The target was A-type ATP synthase subunit D from Euryarchaeota.

Target sequence: MASTTENIQPTRGELLKLKRRIDLAKRGHELLREKRDALVTEFFDNLDMLKGKREDVEEKLEESFEKLVEAKVTDGSLELEKSADASTRDTNIEVDSRNIMGVKVPIVEASDDIERKVSERGYSLQETSATMDEAAETFEKAFQAILELAEAEEIVRRLAQEIEKTKRRVNSLEYVLIPRLEESREYIEMRLEEQEREDKFRLKRVKQKIEREEAEA

Starting minibinder sequence: GRLSSELRRAREAFYSNALLVYMRLFGFDRESSERIIRRFQREVEGIDDPREAMRIFFRYIDEIVEEAARR

In silico complex, binder last:
Amino acid sequence: MASTTENIQPTRGELLKLKRRIDLAKRGHELLREKRDALVTEFFDNLDMLKGKREDVEEKLEESFEKLVEAKVTDGSLELEKSADASTRDTNIEVDSRNIMGVKVPIVEASDDIERKVSERGYSLQETSATMDEAAETFEKAFQAILELAEAEEIVRRLAQEIEKTKRRVNSLEYVLIPRLEESREYIEMRLEEQEREDKFRLKRVKQKIEREEAEA
Amino acid sequence: GRLSSELRRAREAFYSNALLVYMRLFGFDRESSERIIRRFQREVEGIDDPREAMRIFFRYIDEIVEEAARR
Repeated sequence: MASTTENIQPTRGELLKLKRRIDLAKRGHELLREKRDALVTEFFDNLDMLKGKREDVEEKLEESFEKLVEAKVTDGSLELEKSADASTRDTNIEVDSRNIMGVKVPIVEASDDIERKVSERGYSLQETSATMDEAAETFEKAFQAILELAEAEEIVRRLAQEIEKTKRRVNSLEYVLIPRLEESREYIEMRLEEQEREDKFRLKRVKQKIEREEAEA
Repeated sequence: GRLSSELRRAREAFYSNALLVYMRLFGFDRESSERIIRRFQREVEGIDDPREAMRIFFRYIDEIVEEAARR
């Protein structure tokens, strides 16, 4: 009510300014809808990848524990615990970021050391078997898969947050700003039509006065 | 069934480190992370079945993600 009938002078200039504001708001609304739709597509693409990444982690964990049991039979439990712990404990995690449609999402990088070579592991080659080396390798690969899963889950979470923000902006333009501006435009147009009728009547009276004065001459 | 205490400890250490990475990525503070890790460790204590331990691990991941979403 008050916002649609604010005390704006009804001039052609003000009407043009208002029409430009409406055009800008409608263009902004269209762009935000396009951004929302693109974000939703990206969100579902990443959500589909999450299922595959979780399954990959499950597979690699199963393989890791199978190899761990095999290594225990061959090498003994103390070396197994040290090998598994060494594979994950000192892993350097680098967190960078990239931009997806204005959303800052993480890129998680583990050092290439996760798939370390046998000579770099913290155990004696003379006292270990190929089964111990396989166990360590499978834990390293499982941990890398877990990092990829974590990255994907955080991306999905941030995309969901941005979709909600964009949805609120779209709704604000669609249900609040644009309707308010349209009401103001309609009001100003009505006032200008009234003004034009008054001006035509005034001009007609002036013309009649001039014609009367010329006939009297 | 007959998984030694050392194999259970190795599995627990691996999962604990993975949960810590998750919580670090999602911005959990140190106190919350340590509390969640200790709870996880108590819950998997004595679990011999690797599939049960893995199921608990993923439940904790889901809880971490859900908690982060509430912030």

All structures and effects described here were computed by prediction, and none was measured.

Round 1 made the change V21A in the binder's first helix, where Val21 had rested against the target's Phe143 and Leu147. It was predicted to stabilize the complex, and the variant became the running best. Ala21 kept only Phe143. Elsewhere, binder Phe57 reached target Leu61, while binder Tyr22 lost its hydrogen bonds to target Ala150 and Glu153. A smaller side chain may have let the helices settle differently, though the contacts alone did not explain the gain.

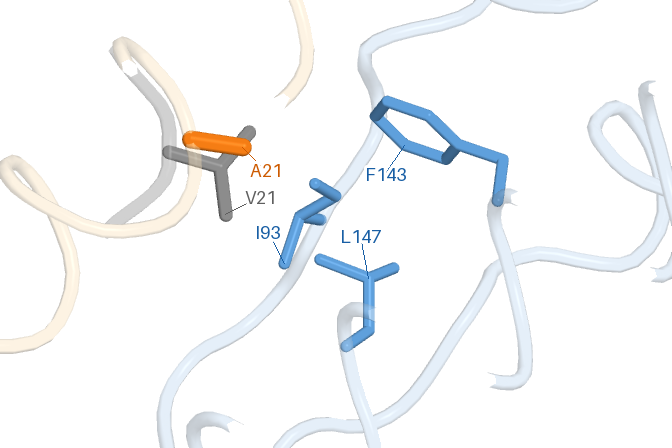
V21A with target Ile93, Phe143 and Leu147, showing the old side chain in gray, the new one in orange and target residues in blue. In every panel, a dashed line is a polar contact in that particular model; the text goes by what most predictions agree on, which may be fewer bonds.

In round 2, Y15W replaced a first-helix tyrosine that lay on the target's Leu61 and Phe65. The change was predicted to destabilize the complex strongly and was dropped. Trp15 touched the same residues, but binder Phe57 came away from target Leu61. The larger ring may have disturbed the neighboring packing, despite new contacts from binder Phe26 and Pro50.

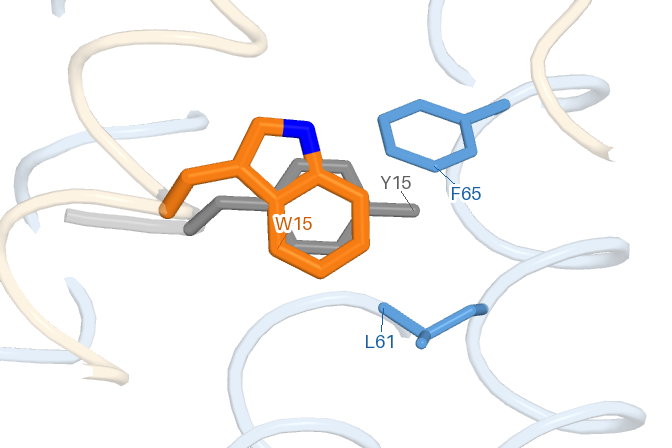
Y15W with target Leu61 and Phe65.

Round 3 paired Y22W with A69G. Binder Tyr22 had packed against the target's Ile146, Leu149 and Ala150, and Ala69, at the end of the third helix, had grazed target Arg157. Predicted to destabilize the complex, the pair was set aside. Trp22 added target Glu153 to the old contacts, and Gly69 held no lasting contact. Either the indole's bulk or glycine's tendency to loosen a helix could have been responsible.

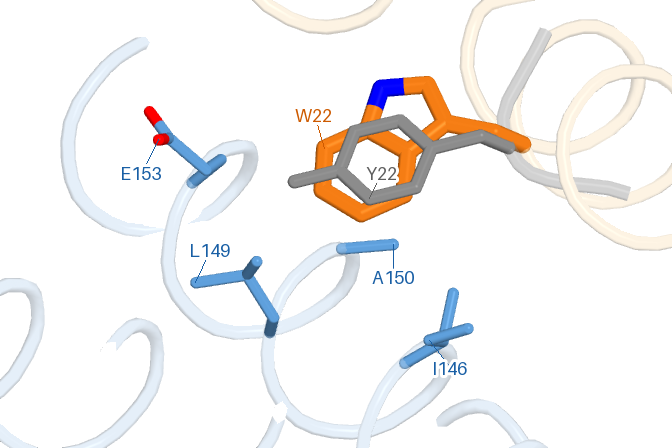
Y22W with target Ile146, Leu149, Ala150 and Glu153.

R9V and F57Y came together in round 4. Binder Arg9 had formed a salt bridge with target Glu81, and Phe57, in the third helix, had contacted target Leu61 and Ile146. A large destabilization of the complex was predicted, and the running best stood. The variant could not be placed reliably on the target. Losing a charge pair and pushing a hydroxyl into a hydrophobic patch were both plausible causes.

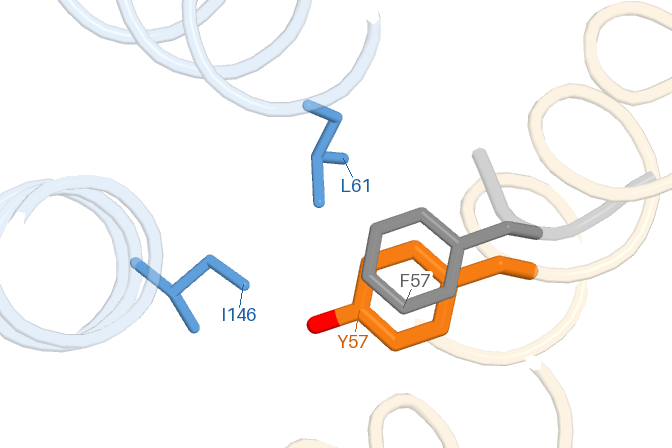
F57Y with target Leu61 and Ile146.

Round 5 tried R11H and R24L in the first helix, where Arg11 had lain against target Phe65 and Arg24 had only brushed target Thr91. Together they were predicted to destabilize the complex severely, so neither was kept. His11 touched target Phe65 and Phe139, while Leu24 found no steady partner. Binder Tyr15 lost target Phe65, and binder Phe57 lost target Leu61. The histidine ring may have unsettled this patch, but its effect was not isolated.

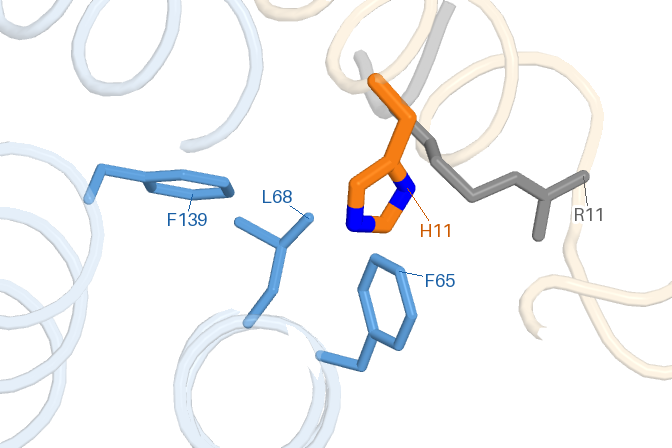
R11H with target Phe65, Leu68 and Phe139.

Round 6 combined R24Y, at the position near target Thr91, with F58A, whose third-helix ring had covered the target's Arg54, Val57 and Glu58. The complex was predicted to be much less stable, and both changes were discarded. No dependable binding arrangement emerged. Removing a broad aromatic surface was a likely cost, although Tyr24 could also have contributed.

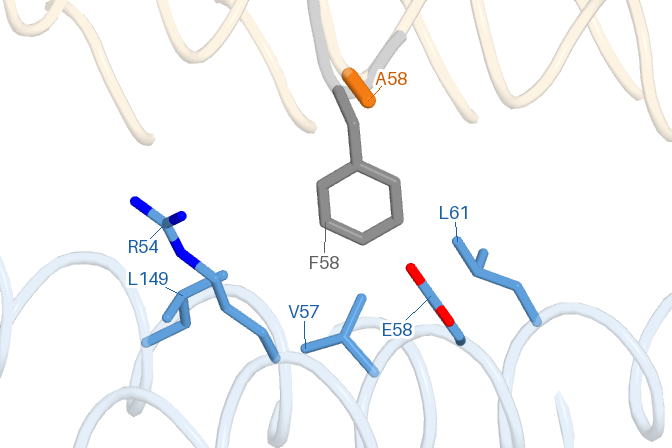
F58A with target Arg54, Val57, Glu58, Leu61 and Leu149.

In round 7, R24I alone replaced the arginine that skimmed target Thr91. Predicted stability was about the same, and the running best was retained. Ile24 made no persistent target contact. Binder Tyr22 regained its hydrogen bond to the backbone of target Ala150, while binder Leu3 and Phe57 lost target Lys72 and Leu61, respectively. Arg24 apparently contributed little, which pointed toward the accompanying changes in rounds 5 and 6 without proving them responsible.

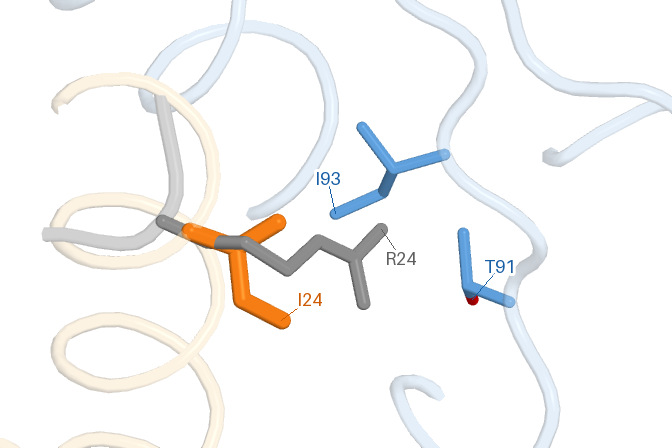
R24I with target Thr91 and Ile93.

Round 8 introduced R11I and F14D. Binder Arg11 had touched target Phe65, and Phe14, midway along the first helix, had sat among the target's Leu61, Thr88, Phe139, Ala142, Phe143 and Ile146. The pair was predicted to destabilize the complex greatly and went no further. The binder's placement became uncertain. Burying a carboxylate in a largely hydrophobic pocket would be expensive, making Asp14 the likelier cause.

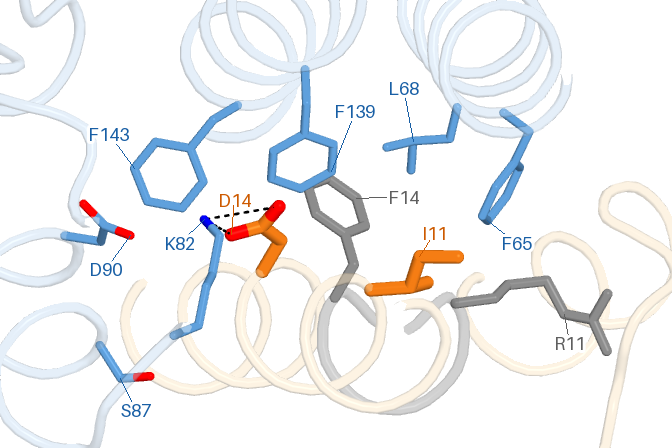
F14D and R11I with target residues including Phe65, Leu68, Phe139 and Phe143.

The change in round 9 was A68Q, near the end of the third helix. Ala68 had packed against target Arg157 and hydrogen-bonded to it through its own backbone. Glutamine was predicted to destabilize the complex and was not adopted. Gln68 still touched the arginine, but the hydrogen bond was gone, perhaps because a larger side chain hindered the approach to the backbone.

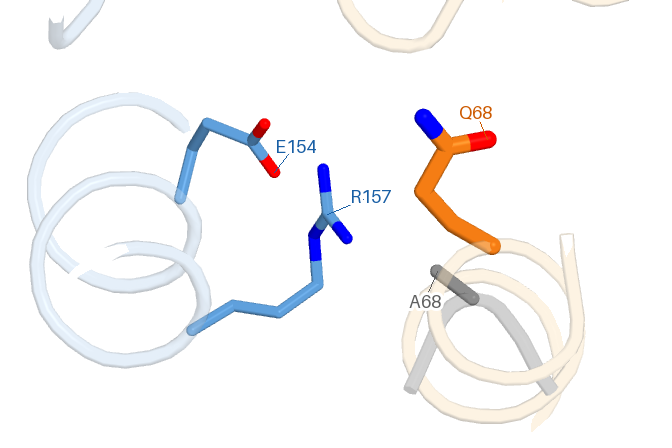
A68Q with target Glu154 and Arg157.

Round 10 made R11V and F14S, replacing the binder's arginine on target Phe65 and its phenylalanine in the pocket around target Phe139 and Phe143. The prediction was a sharply destabilized complex, leaving the running best in place. There was no trustworthy model of the bound variant. Serine carries no charge but would leave the pocket mostly empty, and valine might also have weakened the helix.

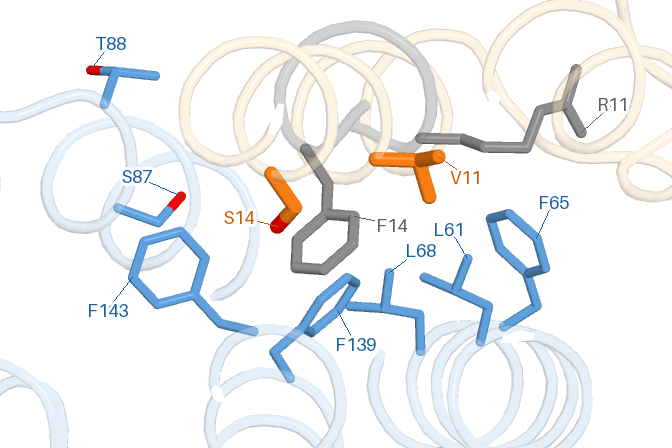
F14S and R11V with target residues including Leu61, Phe65, Phe139 and Phe143.

In round 11, A68V replaced the alanine whose backbone hydrogen-bonded to target Arg157. This was predicted to destabilize the complex markedly, and alanine stayed. Like glutamine, Val68 kept the packing and lost the hydrogen bond. Branching close to the backbone, which helices accommodate poorly, may explain the greater penalty.

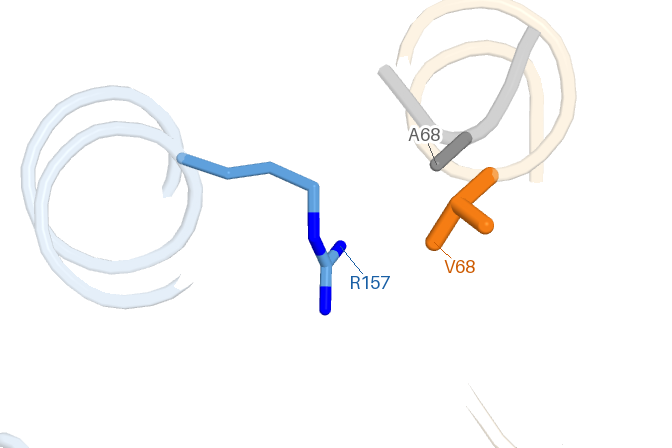
A68V with target Arg157.

Round 12 joined R24K and F26S at the end of the first helix. Arg24 had lightly touched target Thr91, and Phe26 had lain across the target's Glu153, Glu154 and Arg157. The pair was predicted to stabilize the complex and entered the running best. Lys24 packed against target Ile93 and hydrogen-bonded to its backbone. Ser26 only grazed target Glu154 and Arg157, and binder Tyr22 lost target Ile146. The new hydrogen bond may have helped, as may removing a hydrophobic ring from a charged surface, but their effects could not be separated.

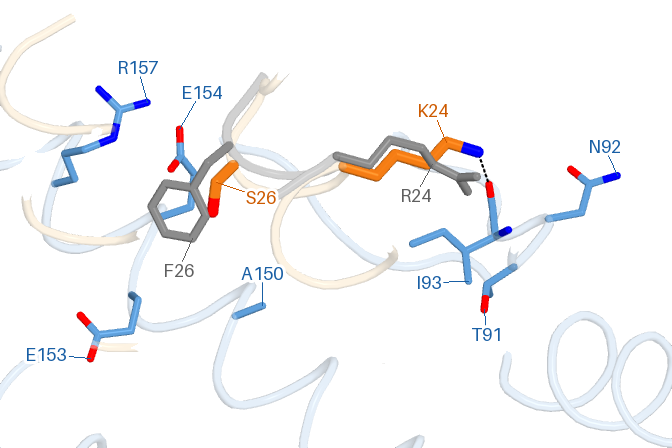
F26S and R24K with target residues including Thr91, Ile93, Glu153, Glu154 and Arg157.

A13S and A21K followed in round 13, altering first-helix alanines that had touched target Ala84 and Phe143, respectively. They were predicted to destabilize the complex heavily and were left out. The variant had no reliable bound position. A long, charged lysine probably suited poorly a hydrophobic site where alanine had outperformed valine, though Ser13 may have shared the cost.

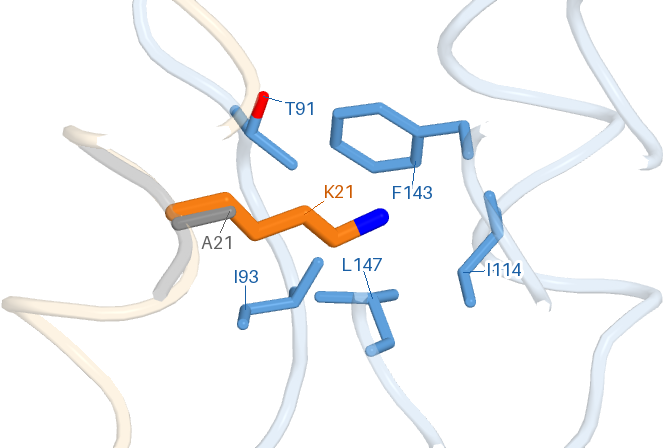
A21K laid onto the earlier design's pose, with target residues including Ile93, Phe143 and Leu147.

Round 14 tested F14T by itself, removing the ring that contacted the target's Leu61, Phe139, Ala142, Phe143 and Ile146. A major destabilization of the complex was predicted, so Phe14 remained. Again the binder could not be placed with confidence. This isolated change suggested that the pocket needed a large nonpolar side chain, consistent with rounds 8 and 10.

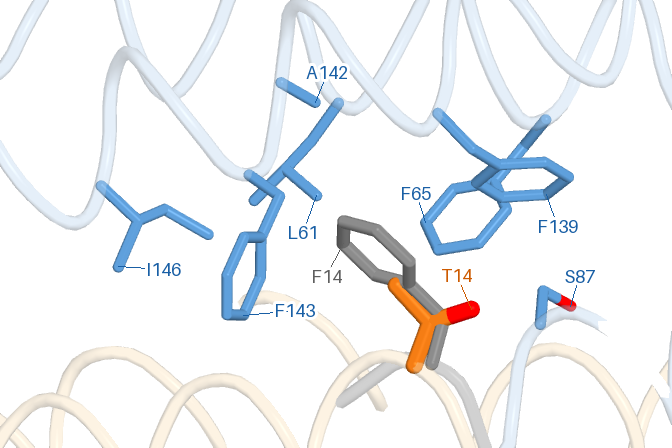
F14T with target residues including Leu61, Phe139, Ala142, Phe143 and Ile146.

In round 15, R11M replaced the binder's arginine lying on target Phe65. The change was predicted to leave the stability of the complex essentially unaltered and was not carried forward. Met11 made the same contact, suggesting that a long, flexible side chain mattered more here than positive charge.

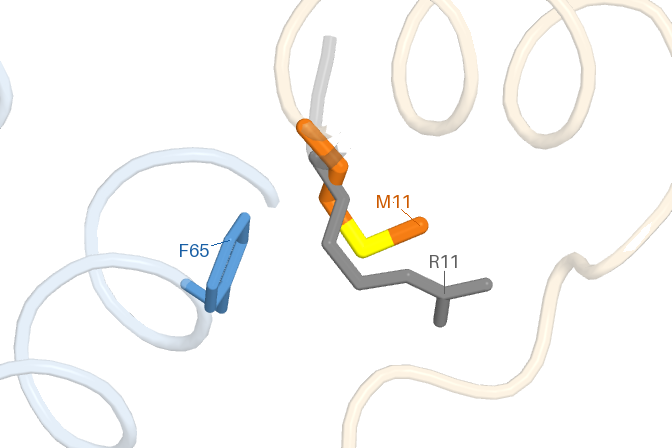
R11M with target Phe65.

Round 16 brought A10Y and L25I to the first helix. Ala10 had touched target Leu80, and Leu25 had packed against the target's Val95, Val108 and Ala150. Together they were predicted to stabilize the complex, giving a new running best. Tyr10 reached target Leu68, Tyr123 and Phe139, and hydrogen-bonded to Tyr123. Ile25 kept target Val108 and Ala150 and exchanged Val95 for Ile93, Pro106 and Leu147. Both appeared to fill hydrophobic surfaces more fully, and neither could be credited alone.

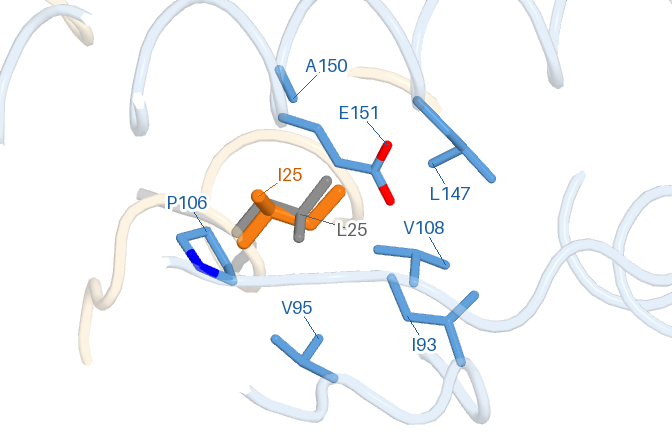
L25I with target residues including Ile93, Val95, Pro106, Val108, Leu147 and Ala150.

Round 17 coupled F14H, in the pocket lined by target Phe139, Phe143 and Ile146, with Y22L, whose tyrosine had rested on target Leu149 and Ala150. The complex was predicted to be far less stable, and the running best held. No convincing bound arrangement was found. Histidine is aromatic but smaller and more polar than phenylalanine, so it probably fit the pocket poorly, though losing the Tyr22 ring may also have mattered.

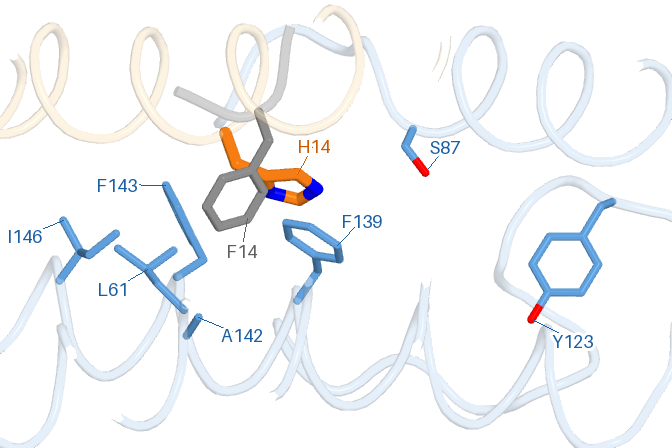
F14H with target residues including Leu61, Phe139, Phe143 and Ile146.

In round 18, L3E altered the start of the first helix, where Leu3 had touched target Lys72. Little difference in stability was predicted, and leucine was kept. Glu3 packed against the lysine without forming a salt bridge. Packing was lost between binder Glu6 and target Lys72, binder Tyr10 and target Tyr123, and binder Phe58 and target Leu61. An opposite charge alone seemed to offer no advantage at this edge.

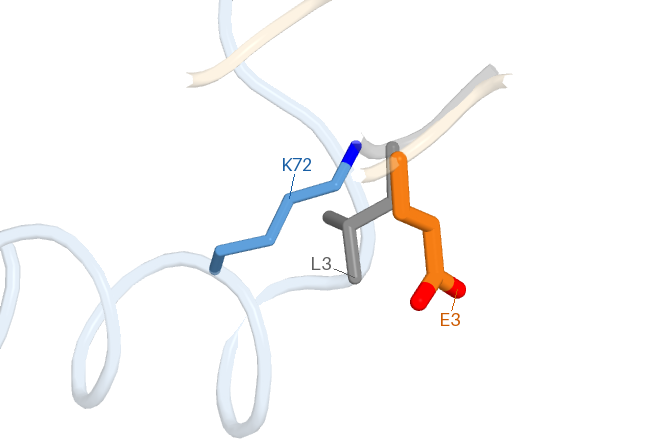
L3E with target Lys72.

The best design overall came from round 16 and carried A10Y, V21A, R24K, L25I and F26S. Its interface was modelled confidently, and its complex was predicted to be much more stable than the starting one.

Final sequence: GRLSSELRRYREAFYSNALLAYMKISGFDRESSERIIRRFQREVEGIDDPREAMRIFFRYIDEIVEEAARR

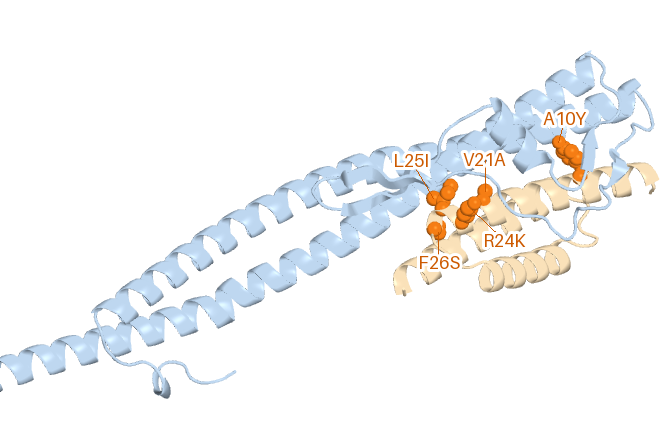
The whole final complex, with the target in pale blue, the binder in pale orange and side chains differing from the start as orange spheres.

The predictions favored a hydrophobic interface centered on binder Phe14, in the pocket formed by target Leu61, Phe139, Ala142, Phe143 and Ile146. Every variant with a polar or charged residue there fared far worse. Around it, the preferred designs kept the binder's Tyr15, Tyr22, Phe57 and Phe58, although only Tyr15 was tested alone. Binder position 11 accepted a long, flexible arginine or methionine over target Phe65. Alanine was favored at binder position 21, against target Phe143, and at 68, where the backbone could hydrogen-bond to target Arg157.

Gains from paired changes favored binder Tyr10 reaching target Tyr123, Lys24 bonding to the backbone of target Ile93, Ile25 filling the neighboring hydrophobic patch, and a small polar Ser26 beside the target's charged surface. The predictions argued against tryptophan at binder position 15, larger side chains at 68 and, less certainly, lysine at 21. Above all, they disfavored shrinking Phe14 or making it polar.